The target is an SHS2 domain-containing protein from Streptomyces.

Target sequence: MEVRQAGHSSVPHLTDLRVLAWAPTREECLAQAVQAMTEAIADPASAGPGAATRELDTVIPALRDEDLLLGLAEEFLHWLDAGGEVPVRAEVAAVPGGVRARVRLVRLRTLRTTGPAPVAVTDRGLSIGPAPDGWHCAVTLAV

Starting nanobody, numbered sequentially along the chain: EVQLVESGGGLVQAGGSLRLSCVASGITDSLDWMAWYRQPPGNERDWVATIYEDITVYADSVKGRFTVSRDNAKNTLYLQMNSLEPEDTATYYCWDFHRRIWGQGTLVTVSS

Modelled complex:
């Protein structure tokens, strides 16, 4: 089975935002999911030259893969709620007891918005795991 | 126990159309996260399309020609294949991401 190249997709649906991501590794799949959440609400390429960015490095402590994805989705919501910021680039690496996320944040108001901002994540609509062609994850956010 | 059974394969002329079905049996919630894969003769199994809720994603080689859909009332996943080419000849499999199970496969042969 050939490993599928990294990618993601997202679409608003009624009161939900649905995110699907895939990649050769768990960490890359998690990074794709974060990028998909941004792309569901804004065009990250629409930032003008000179738009201010902020680098952030954070650790998501968790033992289960689903809890790592939930933690990242909750961090996404926190960046948006606390500072009006979204990640336009994300890198994820494994660390003892969790993952480390390095993100480049920009103010959402500097981007062309394309959908409503999510307000919550549900763990019932959340899954991540290996598949024959790499890692896959799915998450549903309330809008 | 959940089982997946594909059907609808057969011999078809190039340019033709065919619809594959994947029926889930056993105790199952909706088929909200499923995929189609195919294995051409003598080759490895390749990804074709994925459906998650109402997101659909297609391999470049089938985009615009193939459509995946789902009928939750029948616990059935479909793959509508149009404008078939000889390169689409393969055994087609459905995959359930939640349960990590394959179906048995259905053979599609596209003749020139």
């Amino acid at each position: 089975m050939e490993v599928r190249q990294a990618g993601h997709s997202s679409v608003p649906h009624l009161t939900d935002l649905r995110v699907l991501a895939w990649a050769p590794t768990r960490e890359e799949c998690l990074a794709q999911a974060v990028q998909a959440m941004t792309e569901a609400i804004a065009d990250p390429a629409s930032a003008g030259p000179g738009a201010a960015t902020r680098e952030l490095d954070t650790v998501i402590p968790a033992l289960r893969d689903e809890d790592l994805l939930l933690g990242l989705a909750e961090e996404f919501l926190h960046w948006l709620d606390a500072g009006g910021e979204v990640p336009v680039r994300a890198e994820v690496a494994a660390v003892p007891g969790g993952v480390r996320a390095r993100v480049r944040l920009v103010r959402l108001r500097t981007l062309r918005t394309t959908g409503p901002a999510p307000v919550a994540v549900t763990d019932r609509g959340l899954s991540i795991g290996p598949a024959p062609d790499g890692w896959h994850c799915a998450v549903t956010l309330a809008v | 126990e959940v089982q997946l059974v594909e059907s609808g394969g057969g011999l078809v002329q190039a340019g033709g159309s065919l619809r594959l079905s994947c029926v889930a049996s056993g105790i199952t919630d909706s088929l909200d996260w499923m995929a189609w894969y195919r294995q051409p003769p003598g080759n490895e199994r390749d990804w074709v399309a994925t459906i998650y809720e109402d997101i659909t994603v297609y391999a470049d080689s089938v985009k615009g020609r193939f459509t995946v859909s789902r009928d939750n009332a029948k616990n059935t996943l479909y793959l509508q294949m149009n404008s078939l080419e000889p390169e689409d000849t393969a055994t087609y499999y459905c995959w359930d991401f939640h349960r990590r199970i394959w179906g048995q496969g259905t053979l599609v042969t596209v003749s020139s």

All structures and binding effects here are computed rather than measured, and may be mistaken.

## Trp95Leu

The first mutant replaces binder Trp95, a CDR3 residue resting against target Ala131 and Pro132. Predicted binding is essentially unchanged, so the starting design remains the incumbent, the base for further substitutions. Leucine makes no lasting contact, but gains elsewhere may compensate, including a hydrogen bond from binder Tyr37 to target His136.

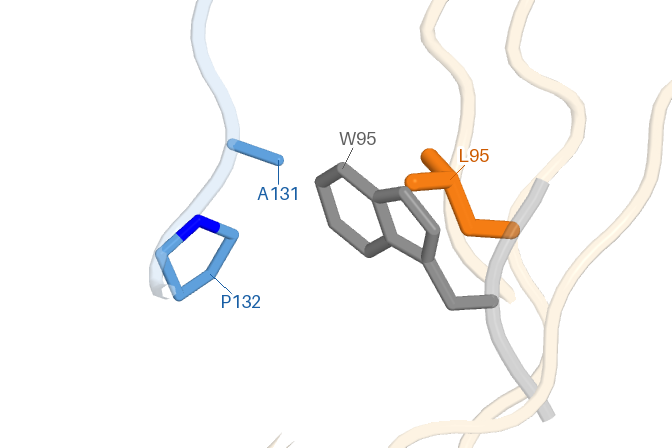
Trp95Leu, with the old side chain gray, the new one orange, and target Ala131 and Pro132 blue. Each close-up shows one of several predicted models, with close polar atoms joined by dashes; the text counts only contacts that most of the models share.

## Tyr52Glu, Asp54Glu and Phe97Val

In CDR2, Tyr52 touches target Val19, Leu20 and Ala138 and hydrogen-bonds to Thr140, while binder Asp54 pairs with target Arg18. In CDR3, Phe97 meets target Ala131 and His136. The three substitutions greatly reduce predicted binding. No reliable pose emerges; placing charge against a nonpolar patch is one possible cause.

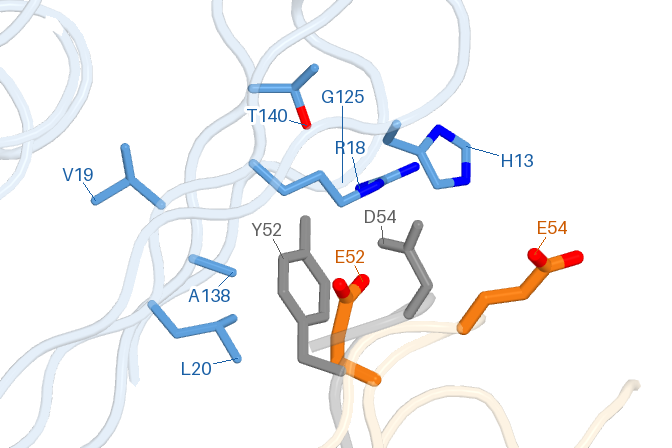
Tyr52Glu and Asp54Glu, with target Arg18, Val19, Leu20 and Thr140.

## His98Arg

His98 in CDR3 only grazes target Ser127. With arginine there, predicted binding is reduced. The mutant cannot be placed with confidence, and so marginal an original contact does not explain the loss.

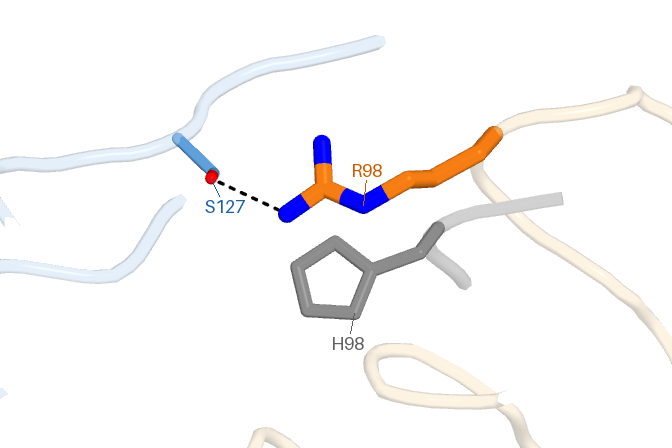
His98Arg beside target Ser127.

## Thr50Arg, Tyr52Asp and Glu53Ser

This mutant alters Tyr52 and two CDR2 neighbours: Thr50, which brushes target Arg4 and Leu20, and Glu53, which forms a salt bridge with target Arg18. Predicted binding falls sharply, and the pose is uncertain. Losing the ring, losing the charge pair or bringing arginine near target Arg4 could each contribute.

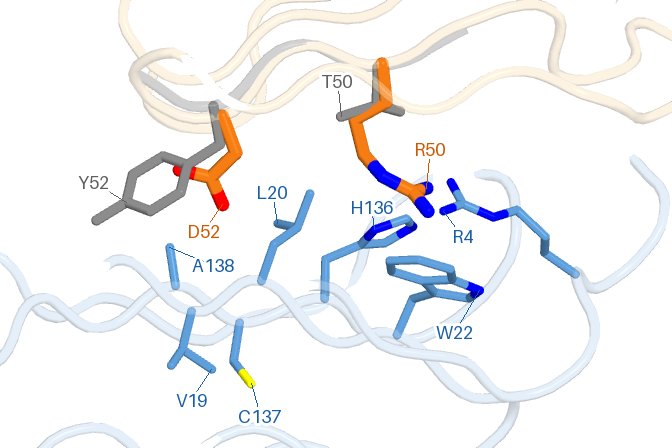
Tyr52Asp and Thr50Arg laid onto the earlier pose, with target Arg4, Leu20 and Ala138.

## Asp54Asn

Asparagine removes the charge with which binder Asp54 engages target Arg18. Predicted binding stays about level, and the incumbent stands. The amide touches and hydrogen-bonds to both target His13 and Arg18, plausibly offsetting the lost salt bridge.

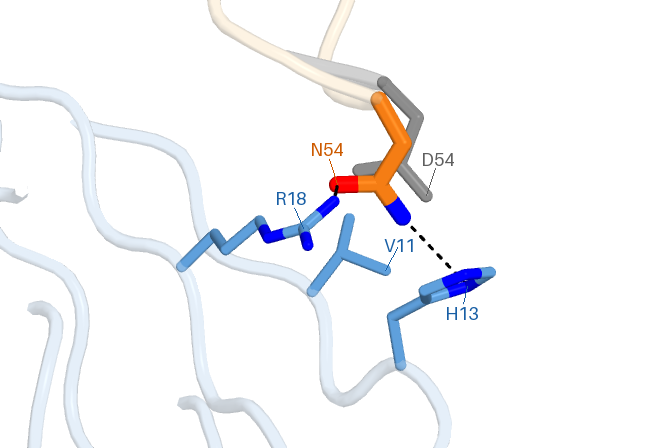
Asp54Asn with target Val11, His13 and Arg18.

## Trp33Tyr, Phe97Lys and His98Asn

Trp33 in CDR1 covers target Leu20, Ser127, His136, Cys137 and Ala138. It changes together with binder Phe97 and His98, near target His136 and Ser127 respectively. The result is a large reduction in predicted binding. Without a dependable pose, the cause cannot be assigned, although lysine may suit the aromatic site poorly.

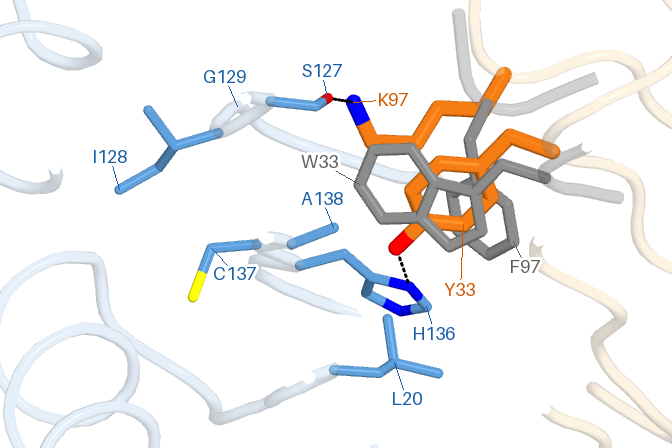
Trp33Tyr and Phe97Lys, with target Leu20, Ser127 and His136.

## Tyr52Phe, Trp95Gln and Arg100Gly

Binder Tyr52, the partner of target Thr140, loses its hydroxyl, while CDR3 gives up two side chains lying along target Pro130 to Pro132. Predicted binding is greatly reduced. No trustworthy complex is obtained, so a lost hydrogen bond cannot be distinguished from lost packing or a more flexible loop.

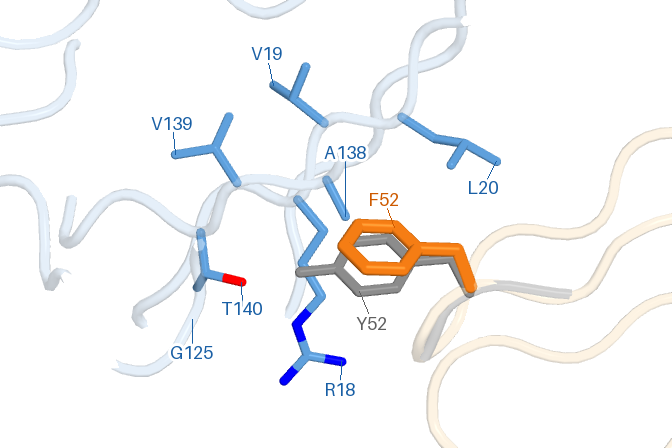
Tyr52Phe laid onto the earlier pose, with target Val19, Ala138 and Thr140.

## Tyr52Ile

Here binder Tyr52 alone is replaced, at its site against target Val19, Leu20, Ala138 and Thr140. Isoleucine reduces predicted binding and leaves the pose unresolved. Hydrophobicity alone seems insufficient: the site probably favors tyrosine's flat ring and polar tip.

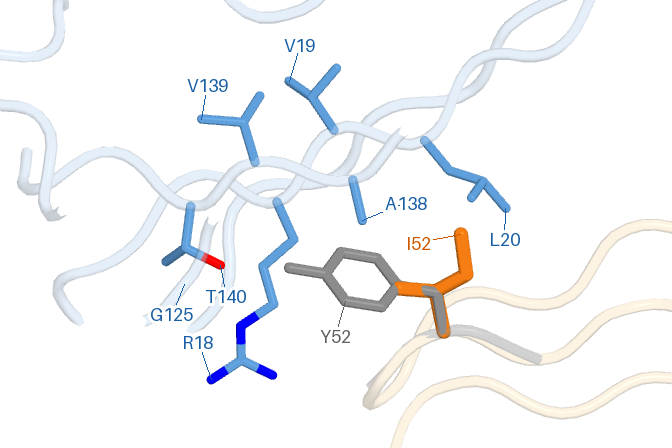
Tyr52Ile laid onto the earlier pose, with target Val19, Leu20 and Thr140.

## Trp95Val

Valine replaces the CDR3 indole that meets target Ala131 and Pro132. Predicted binding declines, with no well-defined pose. Since leucine is tolerated, losing the indole is an incomplete explanation; the shorter, β-branched valine may support the loop less well.

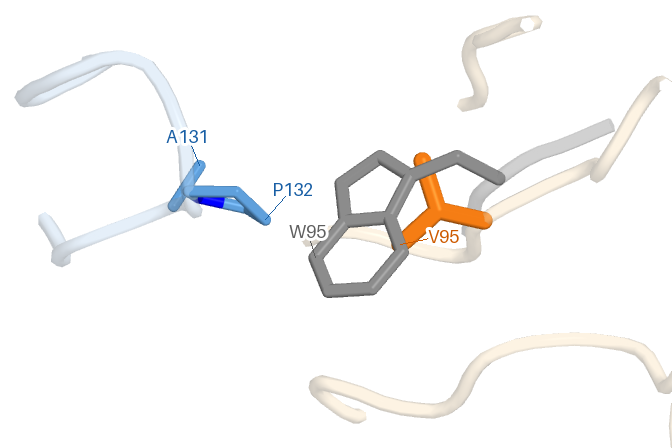
Trp95Val beside target Ala131 and Pro132.

## Asp54Glu, Phe97Tyr and His98Arg

This mutant lengthens the CDR2 acid facing target Arg18, adds a hydroxyl to the CDR3 ring on target Ala131 and His136, and puts arginine near target Ser127. Predicted binding is greatly improved, and all three substitutions enter the incumbent.

Binder Glu54 keeps the salt bridge, lies against target Arg18 and His13, and hydrogen-bonds to the latter. The other two positions keep their former contacts. Glutamate's reach is thus a plausible explanation, but its effect is not isolated. His98Arg, unfavorable alone, is evidently acceptable in this combination.

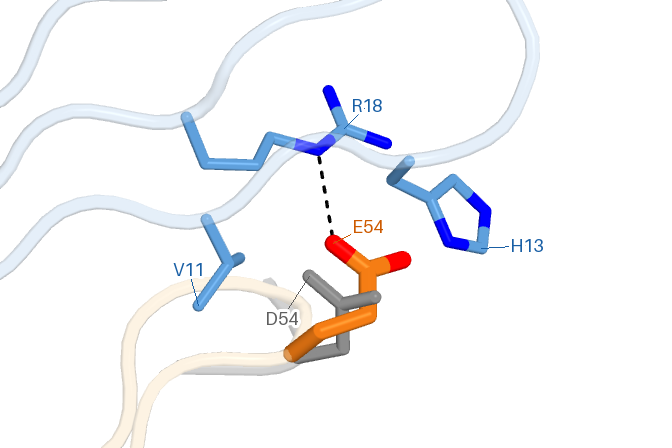
Asp54Glu with target Val11, His13 and Arg18.

## Val57Trp

Val57 in CDR2 sits against target Trp22. Enlarging it to tryptophan greatly reduces predicted binding. The indole instead meets target Ser9, Arg18 and Leu20, while binder Tyr52 loses target Val19 and Val139, suggesting that the added bulk displaces CDR2.

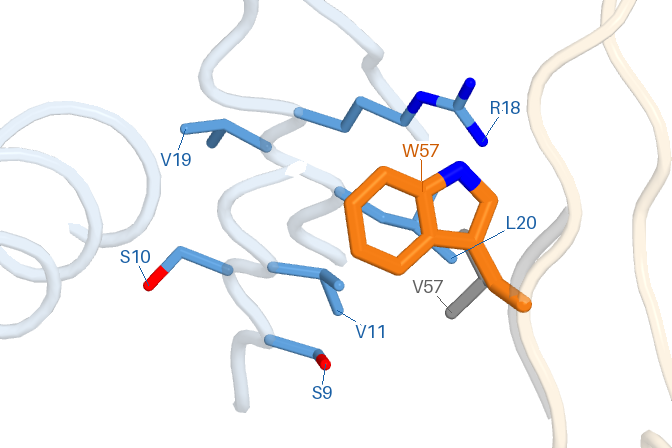
Val57Trp, with the old binder laid onto the new pose, near target Ser9, Arg18 and Leu20.

## Glu54Leu, Arg98Lys and Arg100Ser

Three charged binder residues change: Glu54, paired with target His13 and Arg18; Arg98, near target Ser127; and Arg100, against target Pro130. A steep drop in predicted binding follows. Leucine retains only nonpolar contact with His13, both CDR3 positions disengage, and binder Tyr52 loses its hydrogen bond to target Thr140. The missing polar interactions probably contribute.

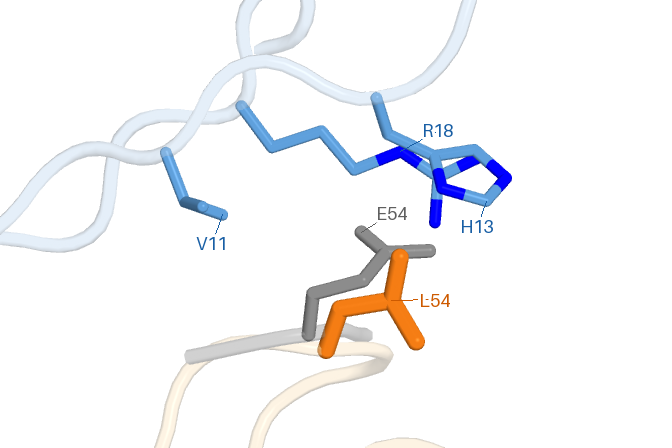
Glu54Leu with target Val11, His13 and Arg18.

## Tyr97Ala

Alanine removes the CDR3 ring that contacts target Ala131 and His136. Predicted binding improves, making this mutant the incumbent. Ala97 scarcely reaches the target, but binder Trp95 now meets target His136, and binder Tyr37 meets target Pro132. A small residue may let these neighbours settle closer, outweighing contacts lost elsewhere.

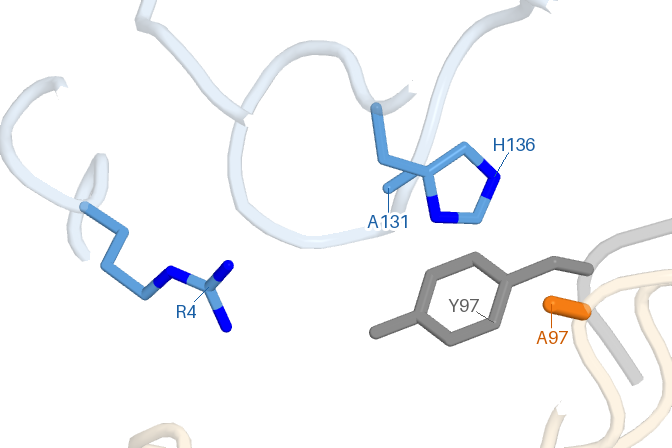
Tyr97Ala with target Arg4, Ala131 and His136.

## Ala97His

Histidine returns a ring to binder position 97, where alanine just brushes target His136. Predicted binding is reduced. The imidazole rests on His136 while binder Trp95 loses that contact, consistent with the two side chains competing for one surface.

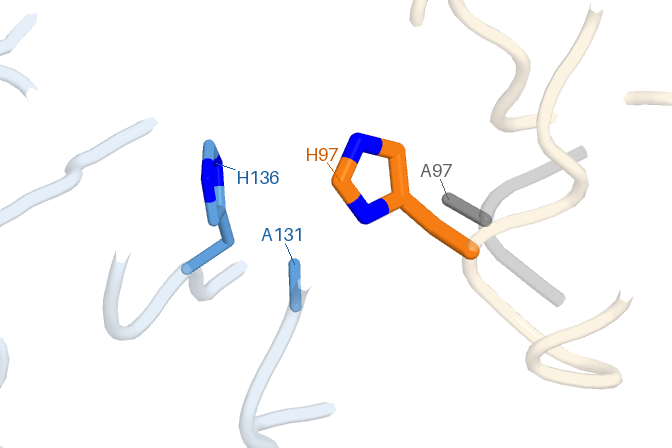
Ala97His beside target Ala131 and His136.

## Trp33Leu

Leucine replaces the CDR1 tryptophan lying over target Leu20, His136, Cys137 and Ala138. This improves predicted binding and gives a new incumbent. Leu33 keeps those partners and adds target Ser127. Binder Tyr37 also gains a hydrogen bond to target His136, and binder Asp32 reaches target Gly125, so the smaller hydrophobe may permit a closer fit.

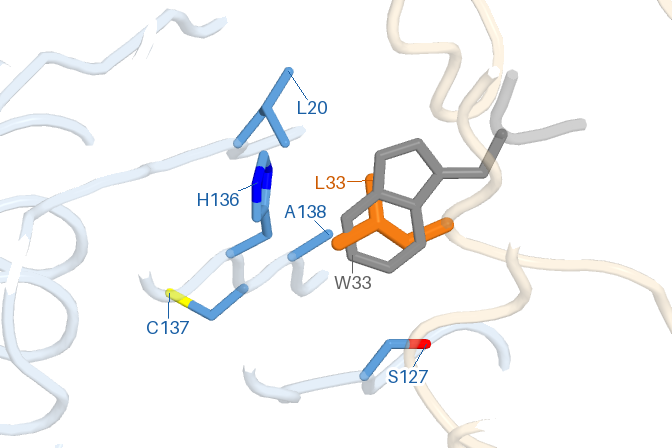
Trp33Leu with target Leu20, Ser127, His136, Cys137 and Ala138.

## Ser30Gly

Ser30 in CDR1 makes only glancing contact with target Arg124. Glycine leaves predicted binding much the same and is not retained. It has no persistent target contact, which suggests a peripheral position.

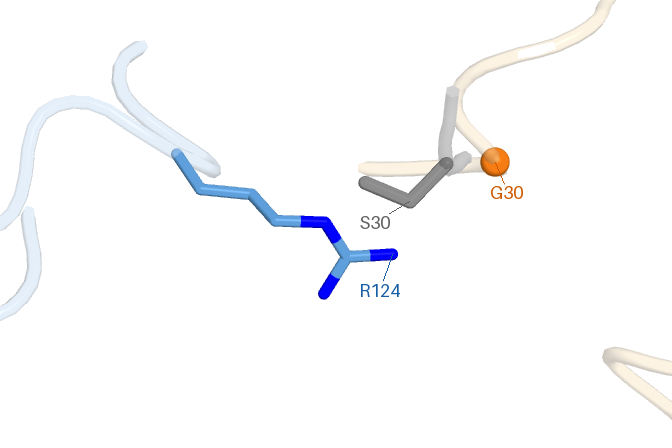
Ser30Gly near target Arg124.

## Leu33Phe, Glu53Leu and Glu54Asp

Binder Leu33 occupies the patch around target Leu20 and Cys137, while binder Glu53 and Glu54 both touch target Arg18. Substituting all three greatly reduces predicted binding. Phe33 misses Cys137, Leu53 still touches Arg18, and Asp54 keeps its polar bonds but loses packing. The hydrogen bond from binder Tyr37 to target His136 also disappears. A larger ring and a shorter acid may loosen the fit, though the substitutions cannot be judged separately.

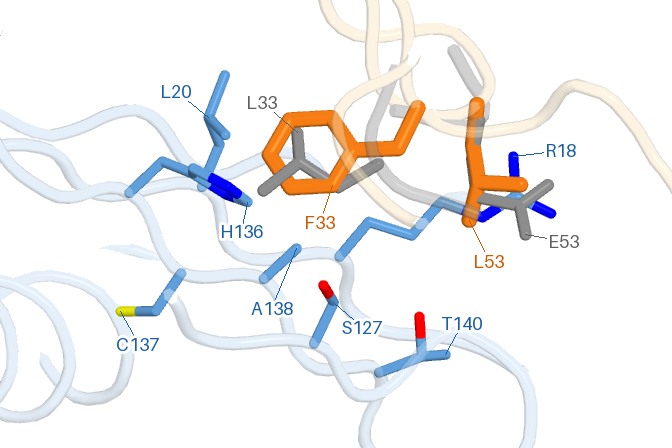
Leu33Phe and Glu53Leu, with target Arg18, Leu20, His136 and Cys137.

## The resulting design

The best design carries Trp33Leu, Asp54Glu, Phe97Ala and His98Arg, and its predicted binding is greatly improved over the start.

Final sequence: EVQLVESGGGLVQAGGSLRLSCVASGITDSLDLMAWYRQPPGNERDWVATIYEEITVYADSVKGRFTVSRDNAKNTLYLQMNSLEPEDTATYYCWDARRRIWGQGTLVTVSS

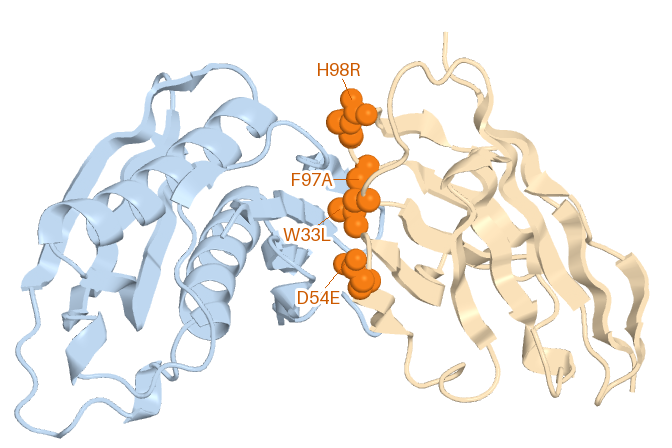
The final complex, with the target pale blue, the binder pale orange and side chains that differ from the start as orange spheres.

The predictions favor a binder that covers the target strands around Leu20 and Ala138 with closely fitting side chains. That means a medium-sized hydrophobe, leucine, at binder position 33, and tyrosine at 52 to combine packing with hydrogen bonds to target Thr140. Binder Ile55, never varied, and the compact Val57 extend this surface. At 54, the preference appears to be for a polar side chain that reaches both target His13 and Arg18, as glutamate does.

Around target Pro130 to His136, the modelled interface rests on binder Tyr37 and Trp95, with alanine at 97 apparently leaving them room. Binder Arg100 adds a salt bridge to target Asp65, although it is never tested alone. The predictions argue against bulk at 57, a ring at 97, valine at 95 and replacement of Tyr52, and more tentatively against a nonpolar residue at 54.